User: A tryptophan sits beside a tyrosine in a loop of my target, the archaeal copper resistance protein NlpE. How does this nanobody engage that site?

Target: MMGNSSEGIEGKWMMTDANIINEDGSVNQEASDYYGVSVEGASWMEFSPDGTFQSGDSGGIDTTLGDTTWEVSGDTLTLTSDSESMVYKFGVSGNTLTLETEVYWGNTVQIVLHRV

Starting nanobody: DVQLVESGGGSVQAGGSLRLSCAASGKASSIYAVGWFRQAPGKEREGVAAGRTDTGITYYADSVKGRFTVSLDNAENTVYLQMNSLKPEDTALYYCAAQRMRLDYPPAQSGFAYWGQGTQVTVSS

This is the structural model for those sequences.
Amino acid sequence: MMGNSSEGIEGKWMMTDANIINEDGSVNQEASDYYGVSVEGASWMEFSPDGTFQSGDSGGIDTTLGDTTWEVSGDTLTLTSDSESMVYKFGVSGNTLTLETEVYWGNTVQIVLHRV
Amino acid sequence: DVQLVESGGGSVQAGGSLRLSCAASGKASSIYAVGWFRQAPGKEREGVAAGRTDTGITYYADSVKGRFTVSLDNAENTVYLQMNSLKPEDTALYYCAAQRMRLDYPPAQSGFAYWGQGTQVTVSS
């Protein structure tokens, strides 16, 4: 755990933004608008110290996939539920968590969350 | 617990059309997104198009926008890819894939965990 610590990501986070990102790192506003990329109000993620992951919205915890765990390695976050996984590049800067992942047409989506 | 079977592949001349089908069985009602991917010989697999089951929003690679259309048939648990104005560079093995995790906007490539066996599309010049 020490040296590869996940301490920065632990806790509960509220989603505040989501965008399509160009290869140079800038926001592609046209693509974001075209694909309807938006952040749903009150959407949250929680990374517990015991490796448990939960997410949800104002209606409660999302239980669709059952028990989900999180792991970090370097700048990579992996969420796992049964045989399914999602992989993100992540960064924590103060109270801001940023998740990035490649969407299937070669672009990157960036999700921004704020610590609650 | 989700099975996907593609059909509708074949050979056509450039400018022609094909319609691919992806039939879902098992726990198909829990699917959040269905995507179409393709892989040509010697190339990496790439995403082509996708649709979200909750919003109906569809997504397309730039190379197929205006030519390909994804649609859903809720009664048949089937997703279609209509491919018009086909080009030789569309030649590939086409896969459908499904995602059940709901964390992405739009659907992330890494979230597609259930895959069909693929159907071949060949476009001759």

Advisor: Every structure and binding effect here is predicted by computation, with nothing measured at the bench. Numbering runs sequentially along each chain, without an antibody scheme. In the binder's CDR2, Y59 lies against target Y35, Y104 and W105. In CDR3, M101 and L103 meet a hydrophobic patch around target M86, while Q109 pairs backbones with target E102. Each step builds on the template, the best design so far.

User: Would Q99R, D104N, Q109R and S110D make a stronger or weaker candidate?

Advisor: Weaker, the prediction suggests, so the template stays. Among these CDR3 residues, Q109 hydrogen-bonds to the backbone of target E102, and S110 to that of V87. The variant has no reliable pose, so the damage cannot be traced to one mutation.

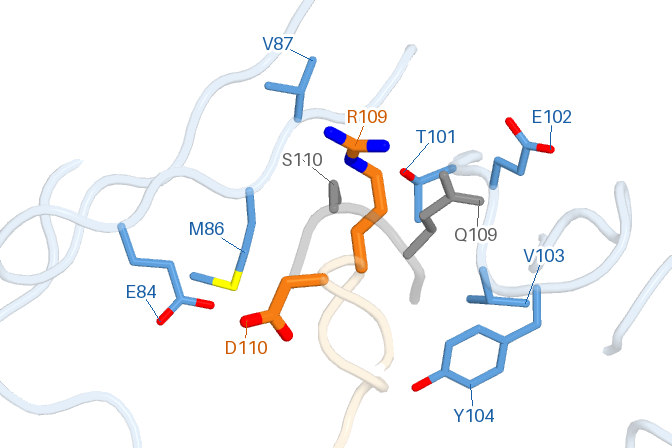
Q109R and S110D near target V87, E102 and Y104, with old side chains gray, new ones orange and target residues blue. Each close-up shows one of several predicted models, with close polar atoms joined by dashes; the text counts only contacts that most of the models share.

User: Weaker or stronger: the binder with Y59L, M101I and Y114F?

Advisor: Predicted weaker, with no dependable placement. Leucine removes the ring facing the target's aromatic cluster, isoleucine adds branching beside target L65 and M86, and phenylalanine lacks the hydroxyl that likely bonds to target E84. Any could matter.

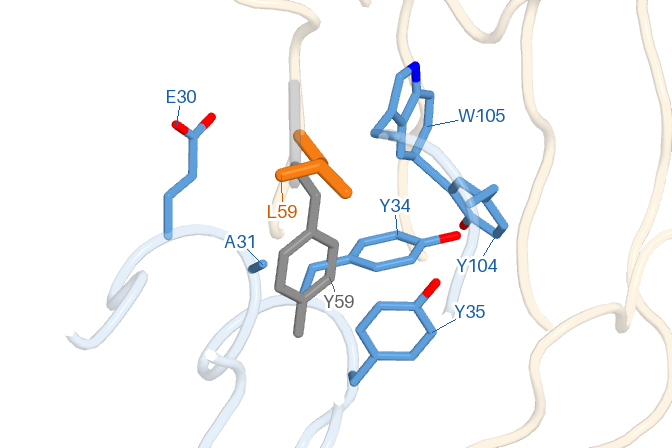
Y59L beside target Y35, Y104 and W105.

User: Before I order I57T, M101F, Y105N and S110D, do they hurt binding?

Advisor: Yes, predicted binding suffers, and the pose is uncertain. A rigid ring may fit poorly where the binder's flexible M101 meets target L65 and M86. Asparagine also offers target M15 less surface than tyrosine does.

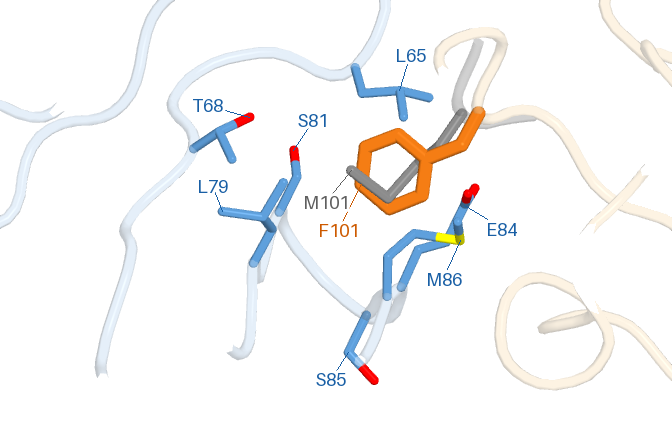
M101F near target L65, L79 and M86.

User: Where does the variant with D104G, Y105H and S110D stand relative to the template?

Advisor: Ahead in the prediction, and it becomes the template. Binder Y105 rests on target M15, whereas histidine hydrogen-bonds to target Y88 and nestles against V109 and I111. Glycine only grazes target S38, and aspartate gives up the bond to target V87. The compact polar ring may drive the gain, perhaps aided by glycine's flexibility, but neither is tested alone.

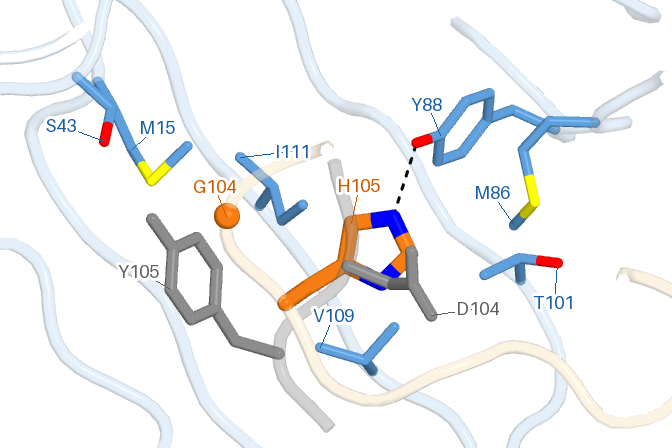
Y105H and D104G with target M15, Y88, V109 and I111.

User: Assess whether L103I with P107F damages binding.

Advisor: It does; modelled binding suffers badly. Binder L103 sits against target F53, L79 and M86, while P107 skims target V103 and Y104. No credible pose emerges. Earlier branching may spoil the hydrophobic fit, or losing proline may loosen CDR3.

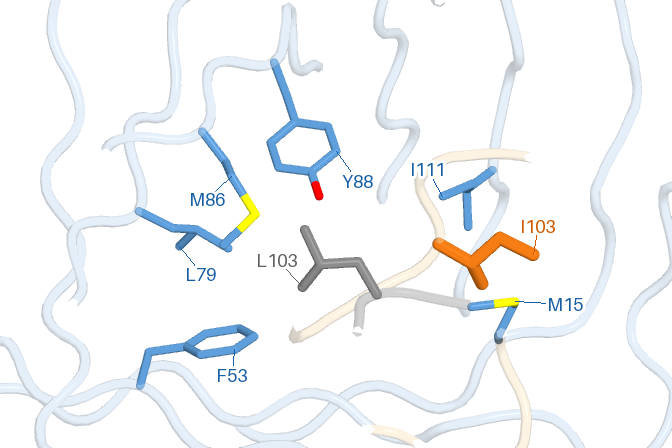
L103I among target F53, L79 and M86.

User: Does the variant with R102P, G104D, H105F and P106L lose or gain affinity?

Advisor: It loses a great deal of predicted affinity. Phenylalanine cannot reproduce histidine's hydrogen bond to target Y88, and moving a proline while removing a glycine could reshape CDR3. Without a trustworthy structure, both explanations remain inferences.

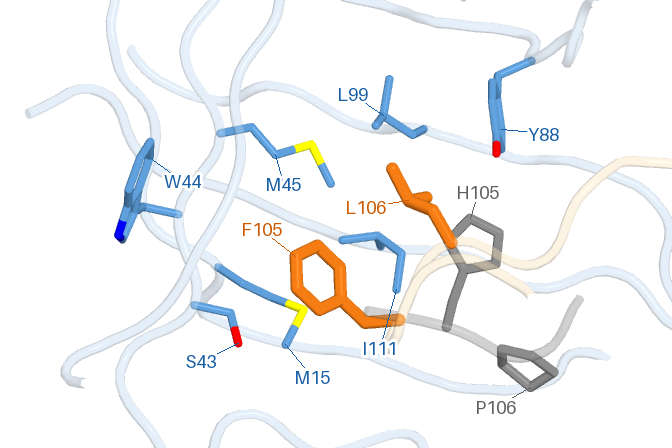
H105F and P106L near target M15, Y88 and I111.

User: Would Y59T, P107Y, G111N and Y114K give a stronger or weaker candidate?

Advisor: Much weaker, it seems from the model, which cannot place it securely. The three CDR3 positions have only glancing contacts in the template. Binder Y59 is more involved, and threonine is probably too small to cover the target's aromatic cluster.

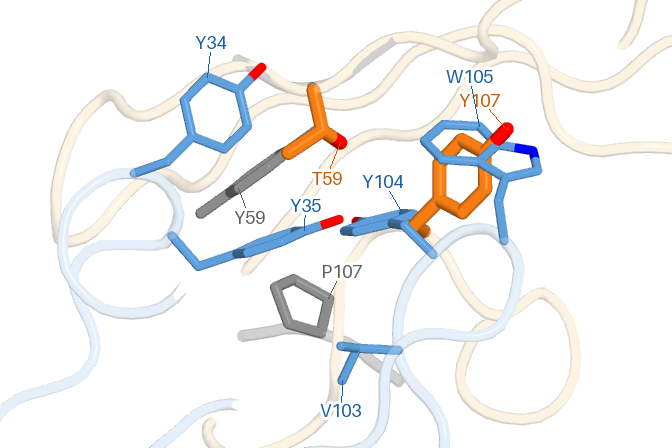
Y59T and P107Y, laid onto the template's pose, near target Y35, Y104 and W105.

User: Weaker or stronger with I57R and Q99R?

Advisor: Far weaker, as computed. In the template, I57 of CDR2 brushes target Y35 and G36, and Q99 of CDR3 brushes target E84. These light contacts do not explain the drop, and the variant has no settled pose.

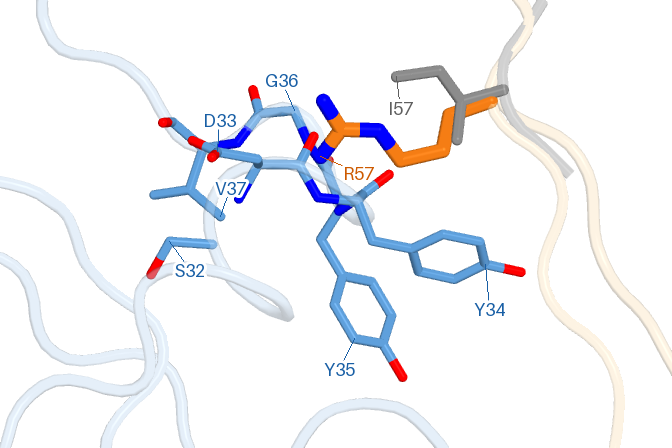
I57R, laid onto the template's pose, beside target D33, Y35 and G36.

User: Before H105Y and Q109R go on the order sheet, do they hurt?

Advisor: Yes, expected binding falls sharply, leaving no convincing pose. Restoring tyrosine may cost histidine's bond to target Y88. Arginine may also crowd the place where binder Q109 bonds to the backbone of target E102 and W105.

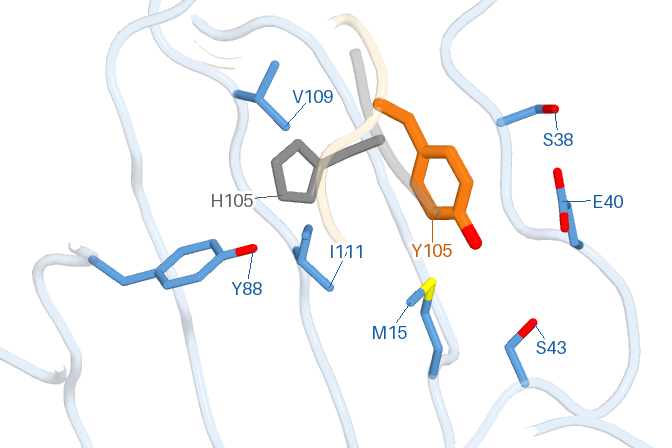
H105Y near target Y88, V109 and I111.

User: Where does I57R with T58F stand against the template?

Advisor: Ahead in predicted binding, so both carry forward. Where isoleucine makes only light contact, binder R57 hydrogen-bonds to the backbone of target D33 and lies along Y35 and G36. Nearby, binder R52 gains a salt bridge to target E40, and binder Y60 a backbone bond to target Y34. Position 58 makes no lasting contact before or after. Arginine's reach plausibly helps, though its failure alongside Q99R suggests that context matters.

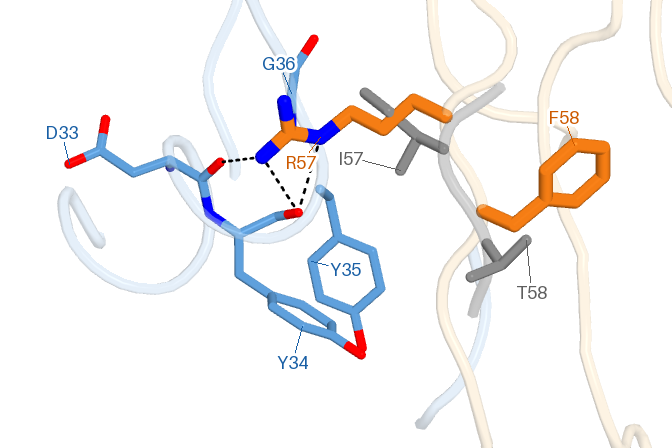
I57R and T58F beside target D33, Y34, Y35 and G36.

User: Assess whether Q99R with Q109P damages binding.

Advisor: It does, severely, in the prediction. Binder R99 settles against target M86, but P109 loses glutamine's contacts with target E102 and Y104. Proline has no backbone NH to donate, which may explain the lost bond to E102. Binder L103 also parts from target M86.

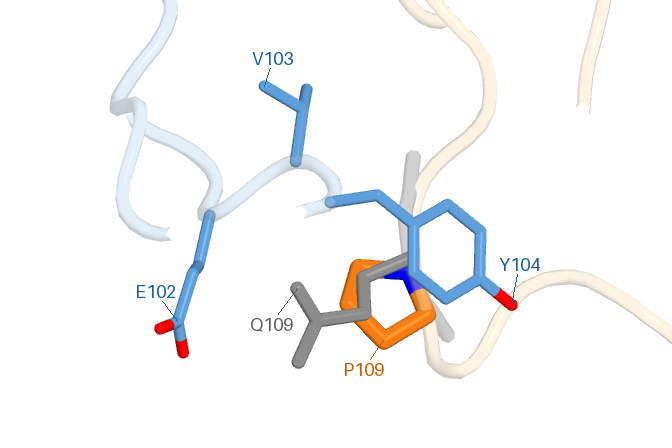
Q109P opposite target E102, V103 and Y104.

User: Is affinity lost or gained with R52T, Y59R, F112Q and Y114D?

Advisor: Much is lost, by the model's estimate, and the placement is unreliable. Threonine cannot keep the salt bridge to target E40. Three binder aromatics also turn polar or charged, including Y59, whose ring probably suits target Y35 and W105 better.

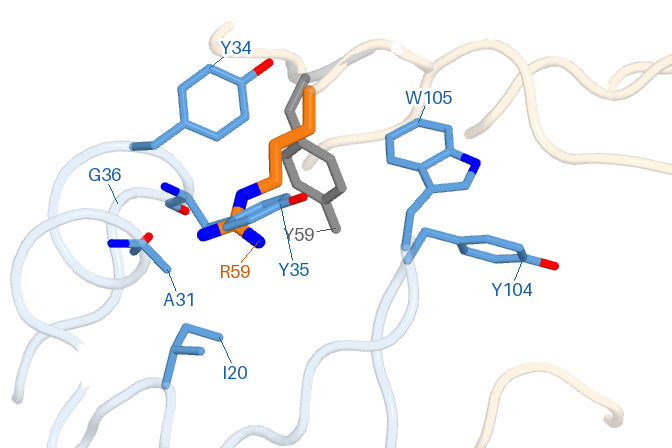
Y59R, laid onto the template's pose, near target Y34, Y35 and W105.

User: Would R102K with Q109P be a stronger or weaker candidate?

Advisor: Weaker, the modelling suggests. Lysine, like arginine, only skims target S55 and D62. Here binder P109 leans on target V103 and Y104 but again lacks the backbone bond to E102. Binder P107 gains one to target Y104, apparently too little to offset the losses, which include binder L103's contact with target F53.

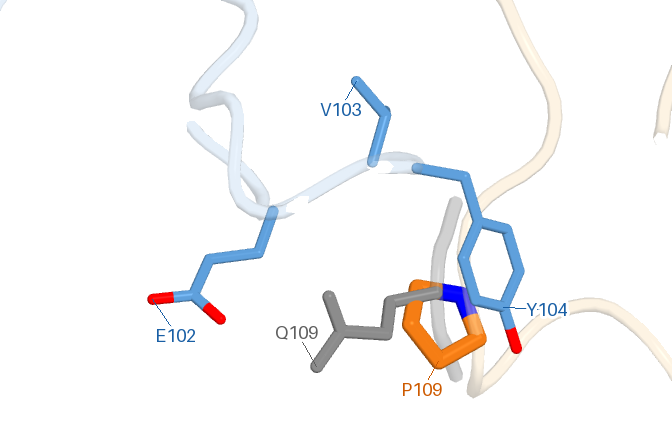
Q109P beside target E102, V103 and Y104.

User: Weaker or stronger: F58I, G104N, H105Y and Q109R together?

Advisor: Predicted far weaker, with no clear pose. Binder positions 58 and 104 offer little direct contact. H105Y and Q109R already fare badly as a pair, so disruption near target Y88 and E102 is again plausible.

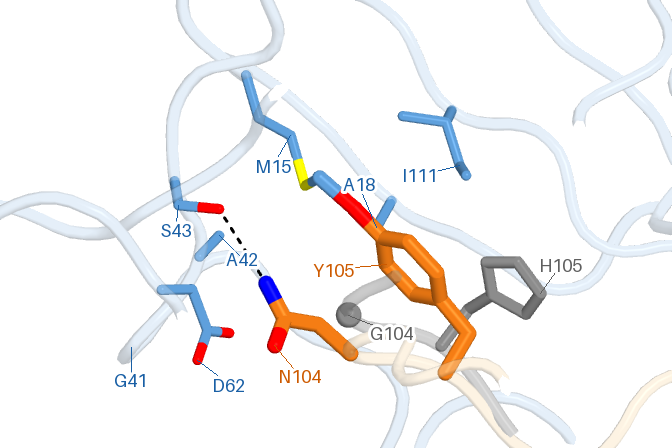
H105Y and G104N near target M15, S43 and I111.

User: Before I order Q99R, P106V, A108P and Q109P, do they hurt binding?

Advisor: No, they are predicted to help, and this becomes the template. The pose shifts. Binder R99 replaces a faint contact with a salt bridge to target E84 and a bond to the backbone of S85. Binder V106 meets target M15, V109 and I111 instead of V37. Binder P108 makes only light contact, while P109 takes over A108's place on target M86 and T101 and also reaches Y88.

Binder R52 trades its salt bridge for a bond to the backbone of target G36. The backbone pairing with target E102 now comes from binder D110, which may be why P109 works in this combination and not in the earlier ones.

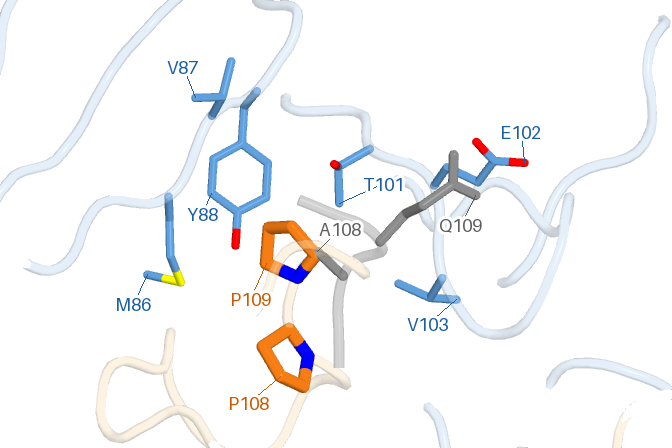
Q109P and A108P near target M86, Y88 and T101, with the old binder laid onto the new pose.

User: Assess whether L103W, D110Y and A113Y damage binding.

Advisor: They do; computed binding drops steeply, and the pose moves. Tryptophan keeps target L79 and M86 but loses leucine's contacts with M45, F53, Y88 and I111, suggesting it is too bulky. Binder Y110 loses the bonds to target E102 and Y104. Binder Y113 gains one to target S85, but the R99 salt bridge disappears.

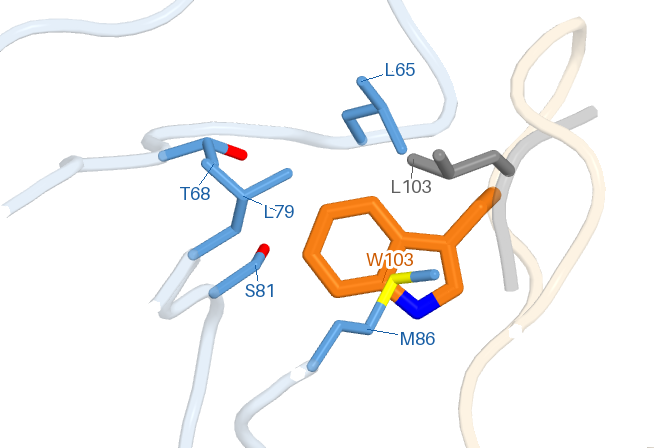
L103W near target L65, L79 and M86, with the old binder laid onto the new pose.

User: Does Y59M with R100K lose or gain affinity?

Advisor: It loses predicted affinity. Methionine keeps tyrosine's aromatic neighbours and adds target N107, though it has no ring to offer them. Lysine keeps the backbone bond to target E84 but loses arginine's salt bridge to D82 and contact with L65. Either mutation could be responsible.

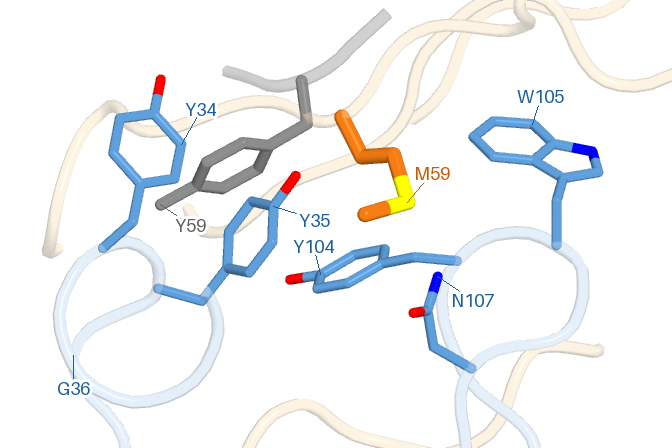
Y59M among target Y35, Y104, W105 and N107.

User: Which design comes out best overall?

Advisor: The template carrying I57R, T58F, Q99R, D104G, Y105H, P106V, A108P, Q109P and S110D. It is predicted to bind far better than the starting nanobody, with a confidently modelled interface.

Final nanobody: DVQLVESGGGSVQAGGSLRLSCAASGKASSIYAVGWFRQAPGKEREGVAAGRTDTGRFYYADSVKGRFTVSLDNAENTVYLQMNSLKPEDTALYYCAARRMRLGHVPPPDGFAYWGQGTQVTVSS

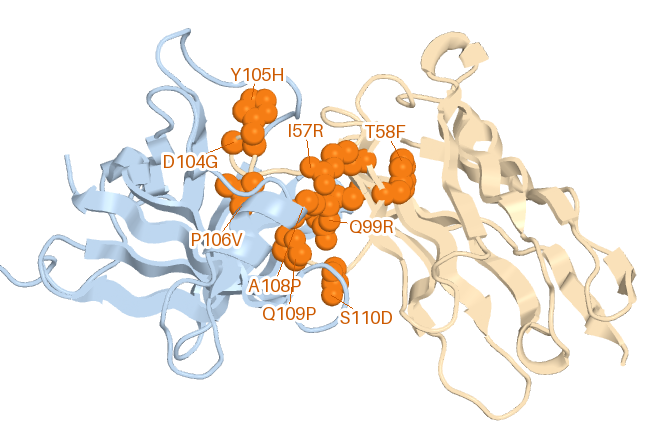
The final complex, with the target pale blue, the binder pale orange and side chains that differ from the start as orange spheres.

User: What does this target want from a binder?

Advisor: The predictions favor medium-sized hydrophobic side chains in CDR3. Binder M101 lies by target L65 and M86, L103 fits among target M45, F53 and Y88, and V106 and P109 cover the adjoining surface. They also favor arginines at binder 99 and 100, facing target E84 and D82, and a backbone pairing with target E102. In CDR2, they favor tyrosine at 59 against target Y35, Y104 and W105, with arginines at 52 and 57 reaching the target backbone.

They disfavor variants that replace binder Y59 or Y114, put isoleucine or a large ring at 101 or 103, or place arginine at 109. Binder R99 and P109 come out ahead only alongside V106 and P108, so those four are best kept together. Since every step combines mutations, these preferences are firmer for the combinations than for any single residue.